Our target was a bacterial carbonic anhydrase: MKIPSRISAVLLSLLLPALAAAADHTSPSVGADVALARLKAGNQRFASASVSSSKPVAARRAATVNGQHPFAIIVGCADSRTPPEIIFDQSIGDLFVVRAAGNLVDDYGLGSIEYAVEHLGARLIVVLGHQKCGAVQAALSGGEAPGHIHALVSAIQPAVQATKGKPGDPLSNAVHENDALVAEKIRKKARLGDLTSQVRVVEGCYDLRTGKVEWAK

We started from this nanobody, numbered sequentially like the target: QVQLQESGGGLEQAGDSLRLSCAASGLTFSKYAMGWFRQAPGKEREFVAYIGANGDYTYYTNSVKGRFTISRDNAKNTVYLQMNSLKPEDTAVYYCARKRYYMGDPDDPRSYYWGQGTQVTVSS

Co-folded model of the target and the binder:
């Protein structure tokens, strides 16, 4: 007698329409505000040398073999002193990371951001600059940039010009402005469709001395 | 290939001022950042001041901020260090320096070509 098969088929057919009606996009890993709170808490643990919530690396590697569902996108500098997973005390699969000198984005960077939002469920984008950024310092210093370094320096020049003559530390001012301009580029150019209202773009600046990320408003 | 010639060193009393000059040879002076370092007897060479290639960006070690001013004149291929409110602790050989590479931290001594040095002595 096949009574269980009939009951299962009816229950399954009733559930399938409701599930399909509820999902228009890839579900978010978490909402943007929760994601930001996780990054702030993780950075606080890193800066106070109290890292205690990291999952074992082997377990996370195994758990992510068949997919990833990062809760945030980090648009960071390629500087070897600024690895995002370490700074935020996160593990394999937690962050989607886009890195270039000066935390710049190009079309490949924008495509990576769009992919992570639309297909991986990230809803927070952090533009993460840092103090003593070599690319920003080079743009401030001027001179003739060799080879493809010219492309980096040219992309940073709007930040240098916008902060020229401002009081305070010129390098810090230009780092913060470069973060703001990159964040604005992402807001204007990333093609996120209906997801736009669910996505936050925020700016952070990592301090190499203290280990702390300073968050813009 | 680049030659750096410092001048203007001497003996001063605490509180006095002194201006160091550095003449650079080469057509590429305006393409490179410049700096000043100093070395006291028995101590390592330490960073003093940095100026970007266009003269707009400057950076100083904490012990000289507000007292020393680096400047450059690209038309004359010259970099200067104006040293005000001198202290006995400022006694050192002062080296003009040019960045070897386009990029690199302002205070990294490994990234510079060096001048000959000029002695500055500050008596109490």
């Amino acid at each position: 007698m096949k009574i269980p098969s009939r009951i299962s088929a009816v229950l399954l057919s009733l559930l399938l329409p409701a599930l399909a009606a509820a999902a228009d996009h890839t579900s978010p890993s978490v909402g943007a505000d929760v994601a930001l709170a996780r990054l702030k808490a993780g950075n606080q643990r890193f800066a106070s040398a109290s890292v205690s919530s990291s999952k074992p690396v082997a377990a996370r590697r195994a758990a992510t073999v068949n997919g990833q569902h990062p809760f945030a996108i980090i648009v960071g500098c390629a500087d070897s002193r600024t690895p995002p997973e370490i700074i935020f005390d996160q593990s394999i699969g937690d962050l989607f990371v886009v890195r270039a000198a000066g935390n710049l984005v190009d079309d490949y960077g924008l495509g990576s951001i769009e992919y992570a939002v639309e297909h991986l469920g990230a809803r927070l984008i952090v533009v993460l600059g840092h103090q003593k950024c070599g690319a920003v310092q080079a743009a401030l210093s001027g001179g003739e940039a060799p080879g493809h370094i010219h492309a980096l320096v040219s992309a940073i020049q709007p930040a240098v010009q916008a902060t020229k003559g401002k009081p305070g530390d010129p390098l810090s001012n230009a780092v913060h402005e470069n973060d703001a301009l990159v964040a604005e580029k992402i807001r204007k150019k990333a093609r996120l469709g209906d997801l736009t209202s669910q996505v936050r773009v925020v700016e952070g600046c990592y301090d190499l001395r203290t280990g702390k990320v300073e968050w813009a408003k | 290939q680049v030659q750096l010639q410092e001048s203007g060193g001497g003996l001063e009393q605490a509180g006095d001022s002194l201006r160091l000059s550095c003449a650079a040879s080469g057509l590429t002076f305006s393409k490179y950042a410049m700096g000043w370092f100093r070395q006291a007897p028995g101590k390592e060479r330490e960073f003093v001041a940095y100026i970007g290639a266009n003269g707009d960006y400057t950076y100083y070690t904490n012990s000289v901020k507000g007292r020393f001013t680096i400047s450059r004149d690209n038309a004359k291929n010259t970099v200067y260090l104006q040293m005000n409110s001198l202290k006995p602790e400022d006694t050192a050989v002062y080296y003009c320096a040019r960045k070897r590479y386009y990029m690199g931290d302002p205070d990294d001594p490994r990234s510079y070509y060096w001048g000959q040095g000029t002695q500055v002595t500050v008596s109490s």

All the structures and binding effects you will meet here were computed, and none was measured in an experiment.

The first step was p.Asp56Thr/p.Tyr59His/p.Pro106Tyr. In the nanobody's CDR2, Asp56 had formed a salt bridge with target Lys164, and Tyr59 had made no lasting contact. In CDR3, Pro106 had rested against target Gln137.

Computed binding went up, and this design became the reference, the best so far and the basis for further mutations. Thr56 gave up the salt bridge, and His59 only grazed target Asp169. Tyr106 lay against target Lys132 and Gln137, its backbone hydrogen-bonding to the latter, while binder Asn54 gained hydrogen bonds to the target backbone at Leu140 and Ser141. Replacing proline frees a backbone NH and here added a broad ring, which may have helped, although no mutation was tested alone.

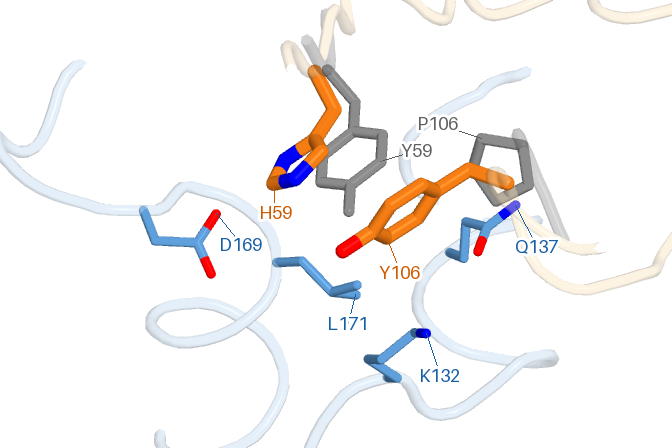
Here are p.Pro106Tyr and p.Tyr59His, old side chains in gray and new in orange, with target Lys132, Gln137, Asp169 and Leu171 in blue. Throughout, dashed lines are the polar contacts of just the one model drawn; only those that persist from model to model count as bonds in the text.

Next came p.Gly52Arg/p.Tyr57Leu/p.Gly104Ser. In CDR2, Gly52 had brushed target Ser141, and Tyr57 had covered target Leu140, Ser141 and Pro170. The backbone of Gly104, in CDR3, had hydrogen-bonded to target Gln137.

The variant was predicted to bind far worse, and it could not be placed reliably on the target. Glycine fits where other residues cannot, so crowding was a plausible cause, but there were no trustworthy contacts to check that against.

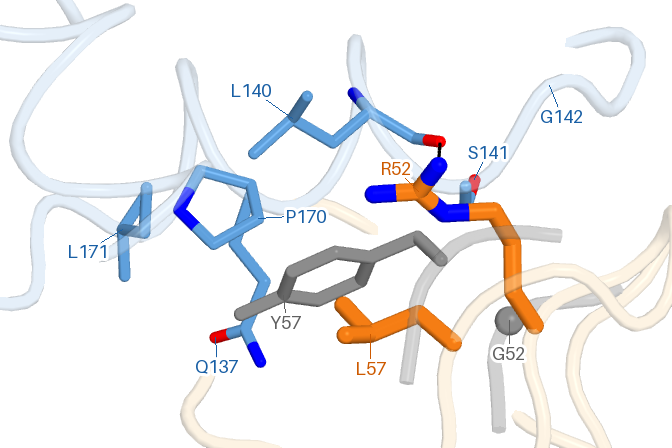
This view shows p.Tyr57Leu and p.Gly52Arg with target Leu140, Ser141 and Pro170.

With p.Asp105Trp, we came to a CDR3 aspartate that had formed a salt bridge with Arg81, in a target loop.

Computed binding fell sharply. The tryptophan settled against target Lys132, Gln137 and Leu171, but the salt bridge was gone. Binder Tyr106 also lost touch with target Lys132, and binder Tyr50 lost its hydrogen bond to Gln137. Apparently, the new packing could not make up for a missing charge pair and disturbed neighbors.

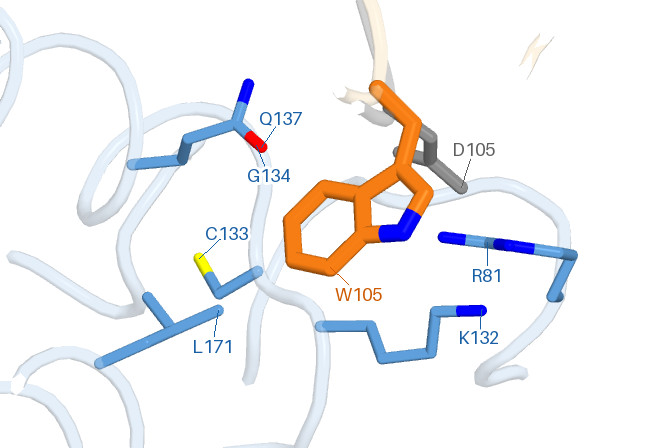
The mutation p.Asp105Trp appears with target Arg81, Lys132, Gln137 and Leu171.

Then came p.Tyr102Glu, also in CDR3. The tyrosine had spread across target Ala138, the stretch from Gly143 to Pro146, Ile149 and Val153.

This mutation was predicted to boost binding, and the variant became the reference. Glu102 kept contact with target Ala138 and Gly143, hydrogen-bonded to Ser141, and reached Gln137 through its own backbone. The backbones of binder Lys31 and Ala53 gained hydrogen bonds to target Glu144 and Ser141, respectively. Meanwhile, binder Tyr50 lost its hydrogen bonds to Gln137 and Ser141, and Asn54 its contact with target Gly142. Well-placed polar bonds seemed to be worth more here than the ring's broad coverage.

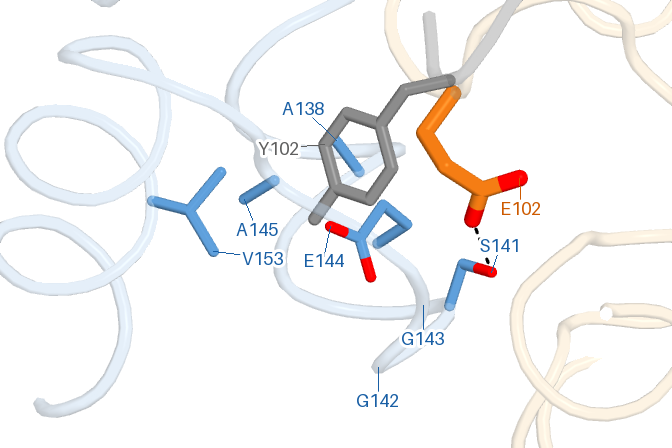
Here p.Tyr102Glu is drawn with target Ala138, Ser141, Gly143 and Glu144.

The following step combined p.Gly52Thr/p.Tyr57Phe/p.Asp105Tyr. Gly52 had sat just within reach of target Ser141, Tyr57 had leaned on target Leu140, Pro170 and Leu171, and Asp105 had paired with target Arg81.

Computed binding dropped steeply, leaving no credible bound arrangement. Both adding a side chain at position 52 and removing the charge at 105 echoed earlier losses, so either could have been responsible.

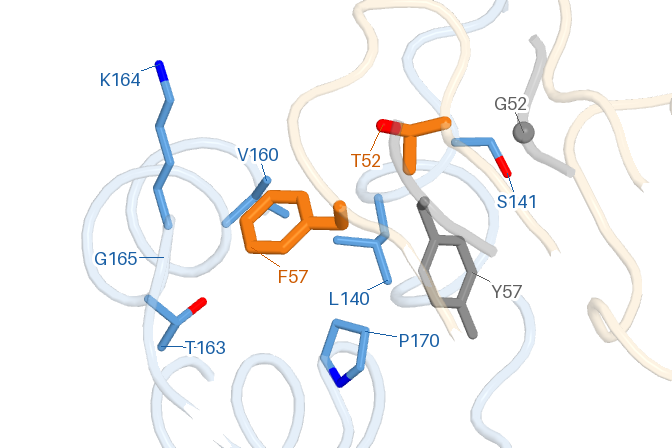
This close-up shows p.Tyr57Phe and p.Gly52Thr with target Leu140, Ser141 and Pro170.

In p.Tyr32Ile/p.Tyr57Phe/p.Asp107Leu, every CDR changed. Tyr32 had lain against target Glu144, Tyr57 against the nonpolar patch of Leu140, Pro170 and Leu171, and Asp107 had made a salt bridge with target Lys132.

This design was predicted to bind much worse, and its position on the target was uncertain. Losing the salt bridge was one reasonable explanation, though the other mutations could not be cleared.

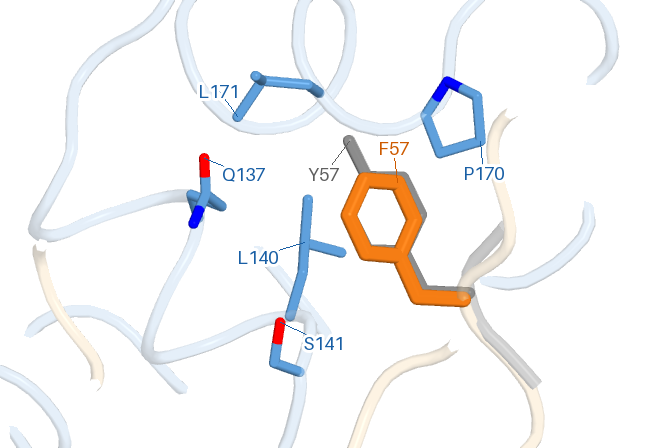
The view shows p.Tyr57Phe with target Leu140, Pro170 and Leu171.

Next, p.Ala33Phe replaced a CDR1 alanine that had lightly touched target Ser141.

It greatly diminished predicted binding, and no dependable complex emerged. A light contact need not mean spare room: a site that held a methyl group probably could not take a phenyl ring.

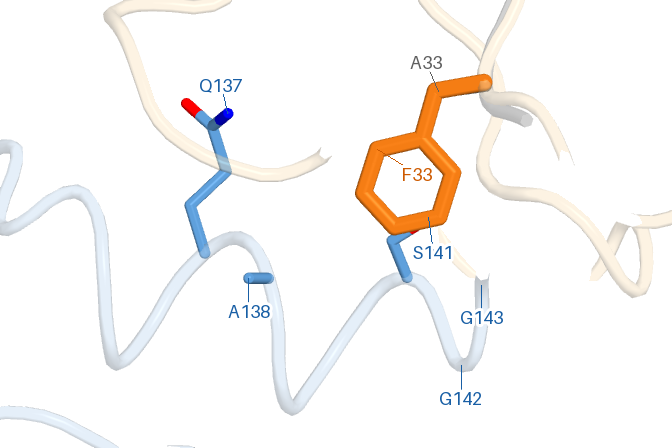
The p.Ala33Phe variant is laid onto the reference's pose, with target Gln137, Ala138 and Ser141.

We then reached p.Tyr50His/p.Asn54Ala/p.Tyr106Phe. Tyr50, in CDR2, had rested on target Gln137, and Asn54 had hydrogen-bonded to the target backbone at Leu140 and Ser141. Tyr106 had contacted target Lys132, Gln137 and Leu171, with its backbone bonded to Gln137.

Computed binding went far down, with no reliable placement to inspect. Alanine cannot reproduce the hydrogen bonds of an asparagine side chain, which may have mattered, but so might the smaller ring at 50 or the missing hydroxyl at 106.

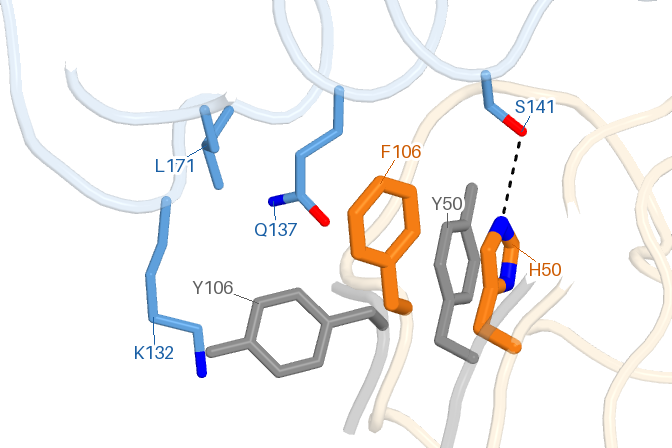
Here are p.Tyr106Phe and p.Tyr50His with target Lys132, Gln137, Ser141 and Leu171.

The step p.Met103Phe changed a CDR3 methionine that had nestled against Gly134 and Ala135 on a target helix.

The result was predicted to bind far worse. Yet Phe103 kept those contacts and added target Ala138 and Ile149, so the contacts did not explain the loss. Perhaps a flexible chain suited this surface better than a rigid ring.

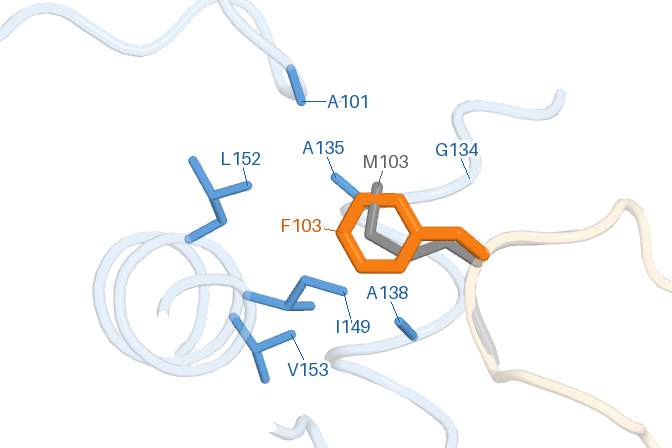
The mutation p.Met103Phe is shown with target Gly134, Ala135, Ala138 and Ile149.

Back in CDR1, p.Lys31Tyr replaced a lysine whose backbone had hydrogen-bonded to the backbone of target Glu144.

Computed binding stayed about level, and the reference was kept. Tyr31 preserved that bond and added contact with Glu144, while binder Asn54 lost its bond to the backbone of target Leu140. An interaction between main chains presumably depended little on the side chain.

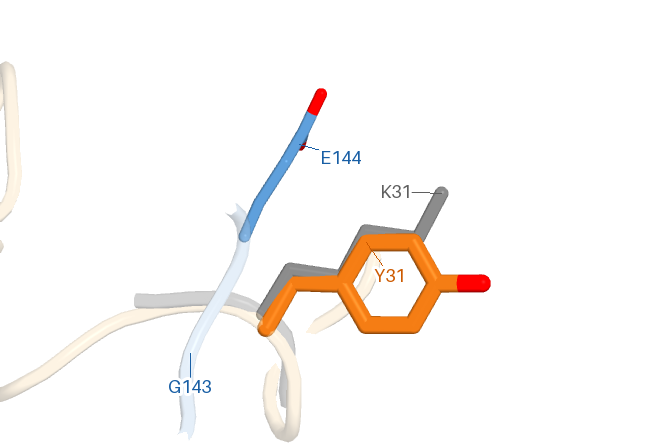
Here p.Lys31Tyr appears with target Gly143 and Glu144.

Then we had p.Lys31Asp/p.Tyr32His/p.Tyr57Ser. Lys31 and Tyr32 had both engaged target Glu144, and Tyr57 had covered target Leu140, Pro170 and Leu171.

The variant was predicted to bind about as well as the reference, and was not carried forward. Asp31 and His32 maintained the Glu144 contacts. Ser57 and binder His59 hydrogen-bonded to target Gln137, and His59 also met Leu171, while the backbones of binder Glu102, Gly104 and Tyr106 let go of Gln137. The gains may have offset the losses. At least in this combination, position 57 did not need a ring.

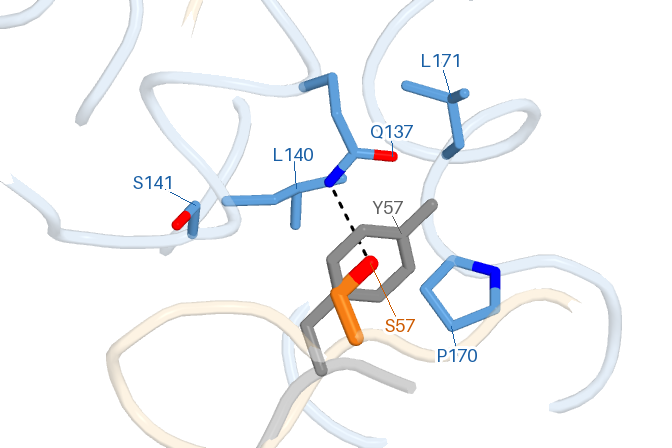
This view shows p.Tyr57Ser with target Gln137, Leu140, Pro170 and Leu171.

The next step was p.Asn54Gly/p.Asp105Trp/p.Tyr106Asp. Asn54 had held the target backbone at Leu140 and Ser141, Asp105 had paired with target Arg81, and Tyr106 had lain across target Lys132, Gln137 and Leu171.

Computed binding fell a long way, and the complex could not be modeled with confidence. The tryptophan had already been very costly alone in an earlier reference, so it may have been enough, and we learned little about the other mutations.

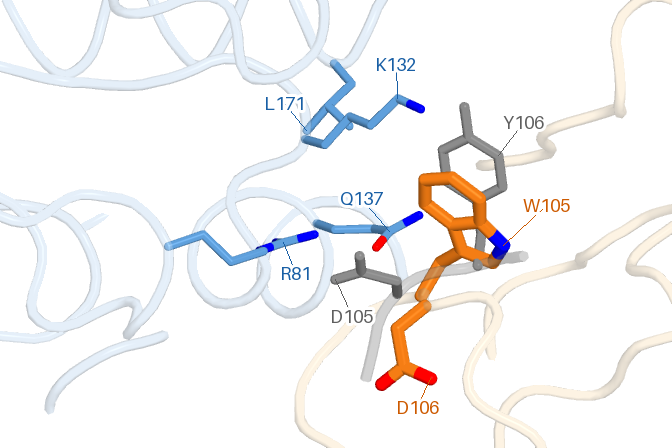
Here p.Asp105Trp and p.Tyr106Asp are drawn with target Arg81, Lys132, Gln137 and Leu171.

With p.Lys99Arg, the change fell on a CDR3 lysine that had only skimmed target Gln137.

The mutation was predicted to diminish binding. Arg99 made the same faint contact, but other things shifted. Binder Tyr50 gained a hydrogen bond to target Ser141, and Tyr57 a contact with Gln137. However, binder Glu102 lost its bonds to both of those target residues, and Ala53 lost a backbone bond to Ser141. The bulkier guanidinium group may have unsettled that network despite keeping the charge.

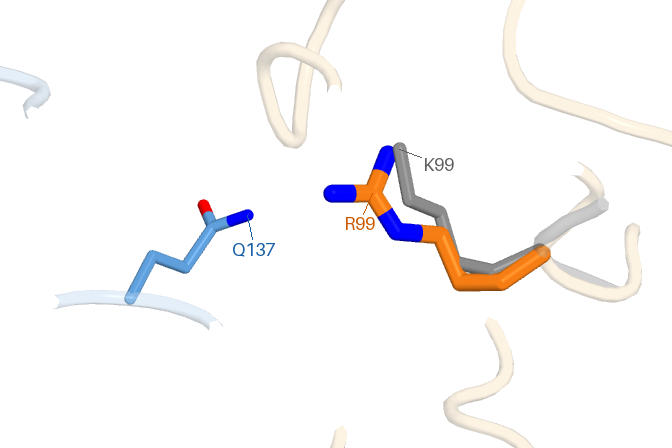
The close-up shows p.Lys99Arg with target Gln137.

In p.Asp107Phe, an aromatic ring replaced the CDR3 carboxylate that had paired with target Lys132.

This variant was predicted to bind much worse and found no convincing position on the target. Either the lost charge or the added bulk could have explained that.

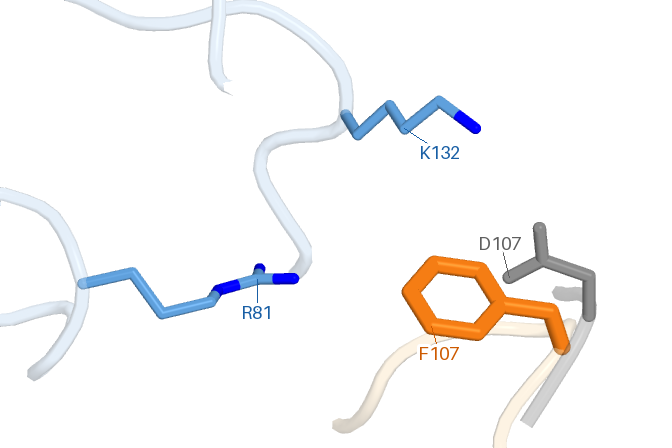
Here is p.Asp107Phe with target Arg81 and Lys132.

At the same position, p.Asp107Asn exchanged the partner of target Lys132 for an amide of nearly the same size.

Computed binding again went down sharply, without a trustworthy complex. Since asparagine keeps the shape and polarity but not the charge, the salt bridge was the likeliest requirement. That also fitted the losses seen with phenylalanine and with the combination containing leucine.

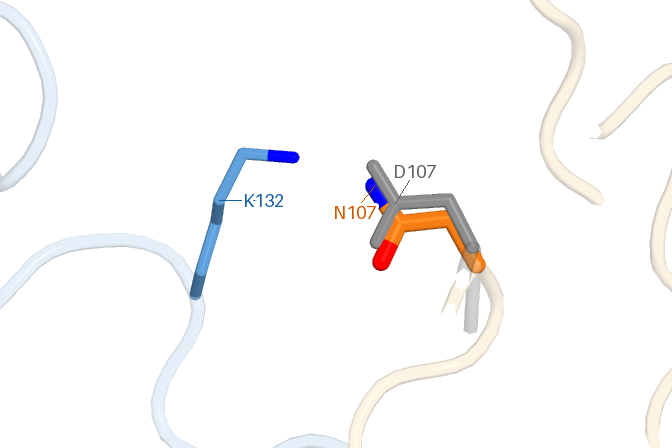
The mutation p.Asp107Asn is shown with target Lys132.

The best design overall therefore carried p.Asp56Thr/p.Tyr59His/p.Tyr102Glu/p.Pro106Tyr. It was predicted to bind far better than the starting nanobody, and its interface was modeled with confidence.

This was its sequence: QVQLQESGGGLEQAGDSLRLSCAASGLTFSKYAMGWFRQAPGKEREFVAYIGANGTYTHYTNSVKGRFTISRDNAKNTVYLQMNSLKPEDTAVYYCARKRYEMGDYDDPRSYYWGQGTQVTVSS

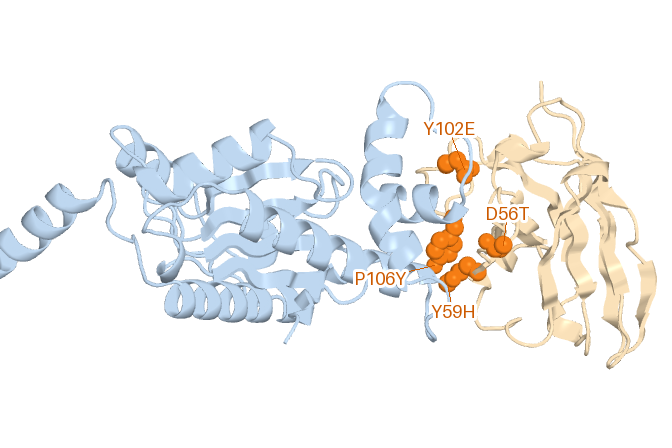
The whole final complex shows the target in pale blue, the binder in pale orange, and the side chains that differ from the start as orange spheres.

So what did this target want from a binder? The predictions favored aspartates at binder positions 105 and 107, facing target Arg81 and Lys132. They also favored hydrogen bonds around target Gln137, Leu140 and Ser141, supplied by binder Glu102 and Asn54 and the backbones of Ala53, Gly104 and Tyr106. For packing, flexible Met103 was preferred to phenylalanine, and the best design had tyrosines at 50 and 106, though neither was tested alone. Binder positions 31, 32 and 57 tolerated some substitutions without a predicted gain.

The predictions argued against removing either of those negative charges, putting phenylalanine at 33, or enlarging Lys99 to arginine. Less certainly, they favored keeping glycine at 52. Above all, added bulk was no substitute in these models for paired charges and well-placed hydrogen bonds.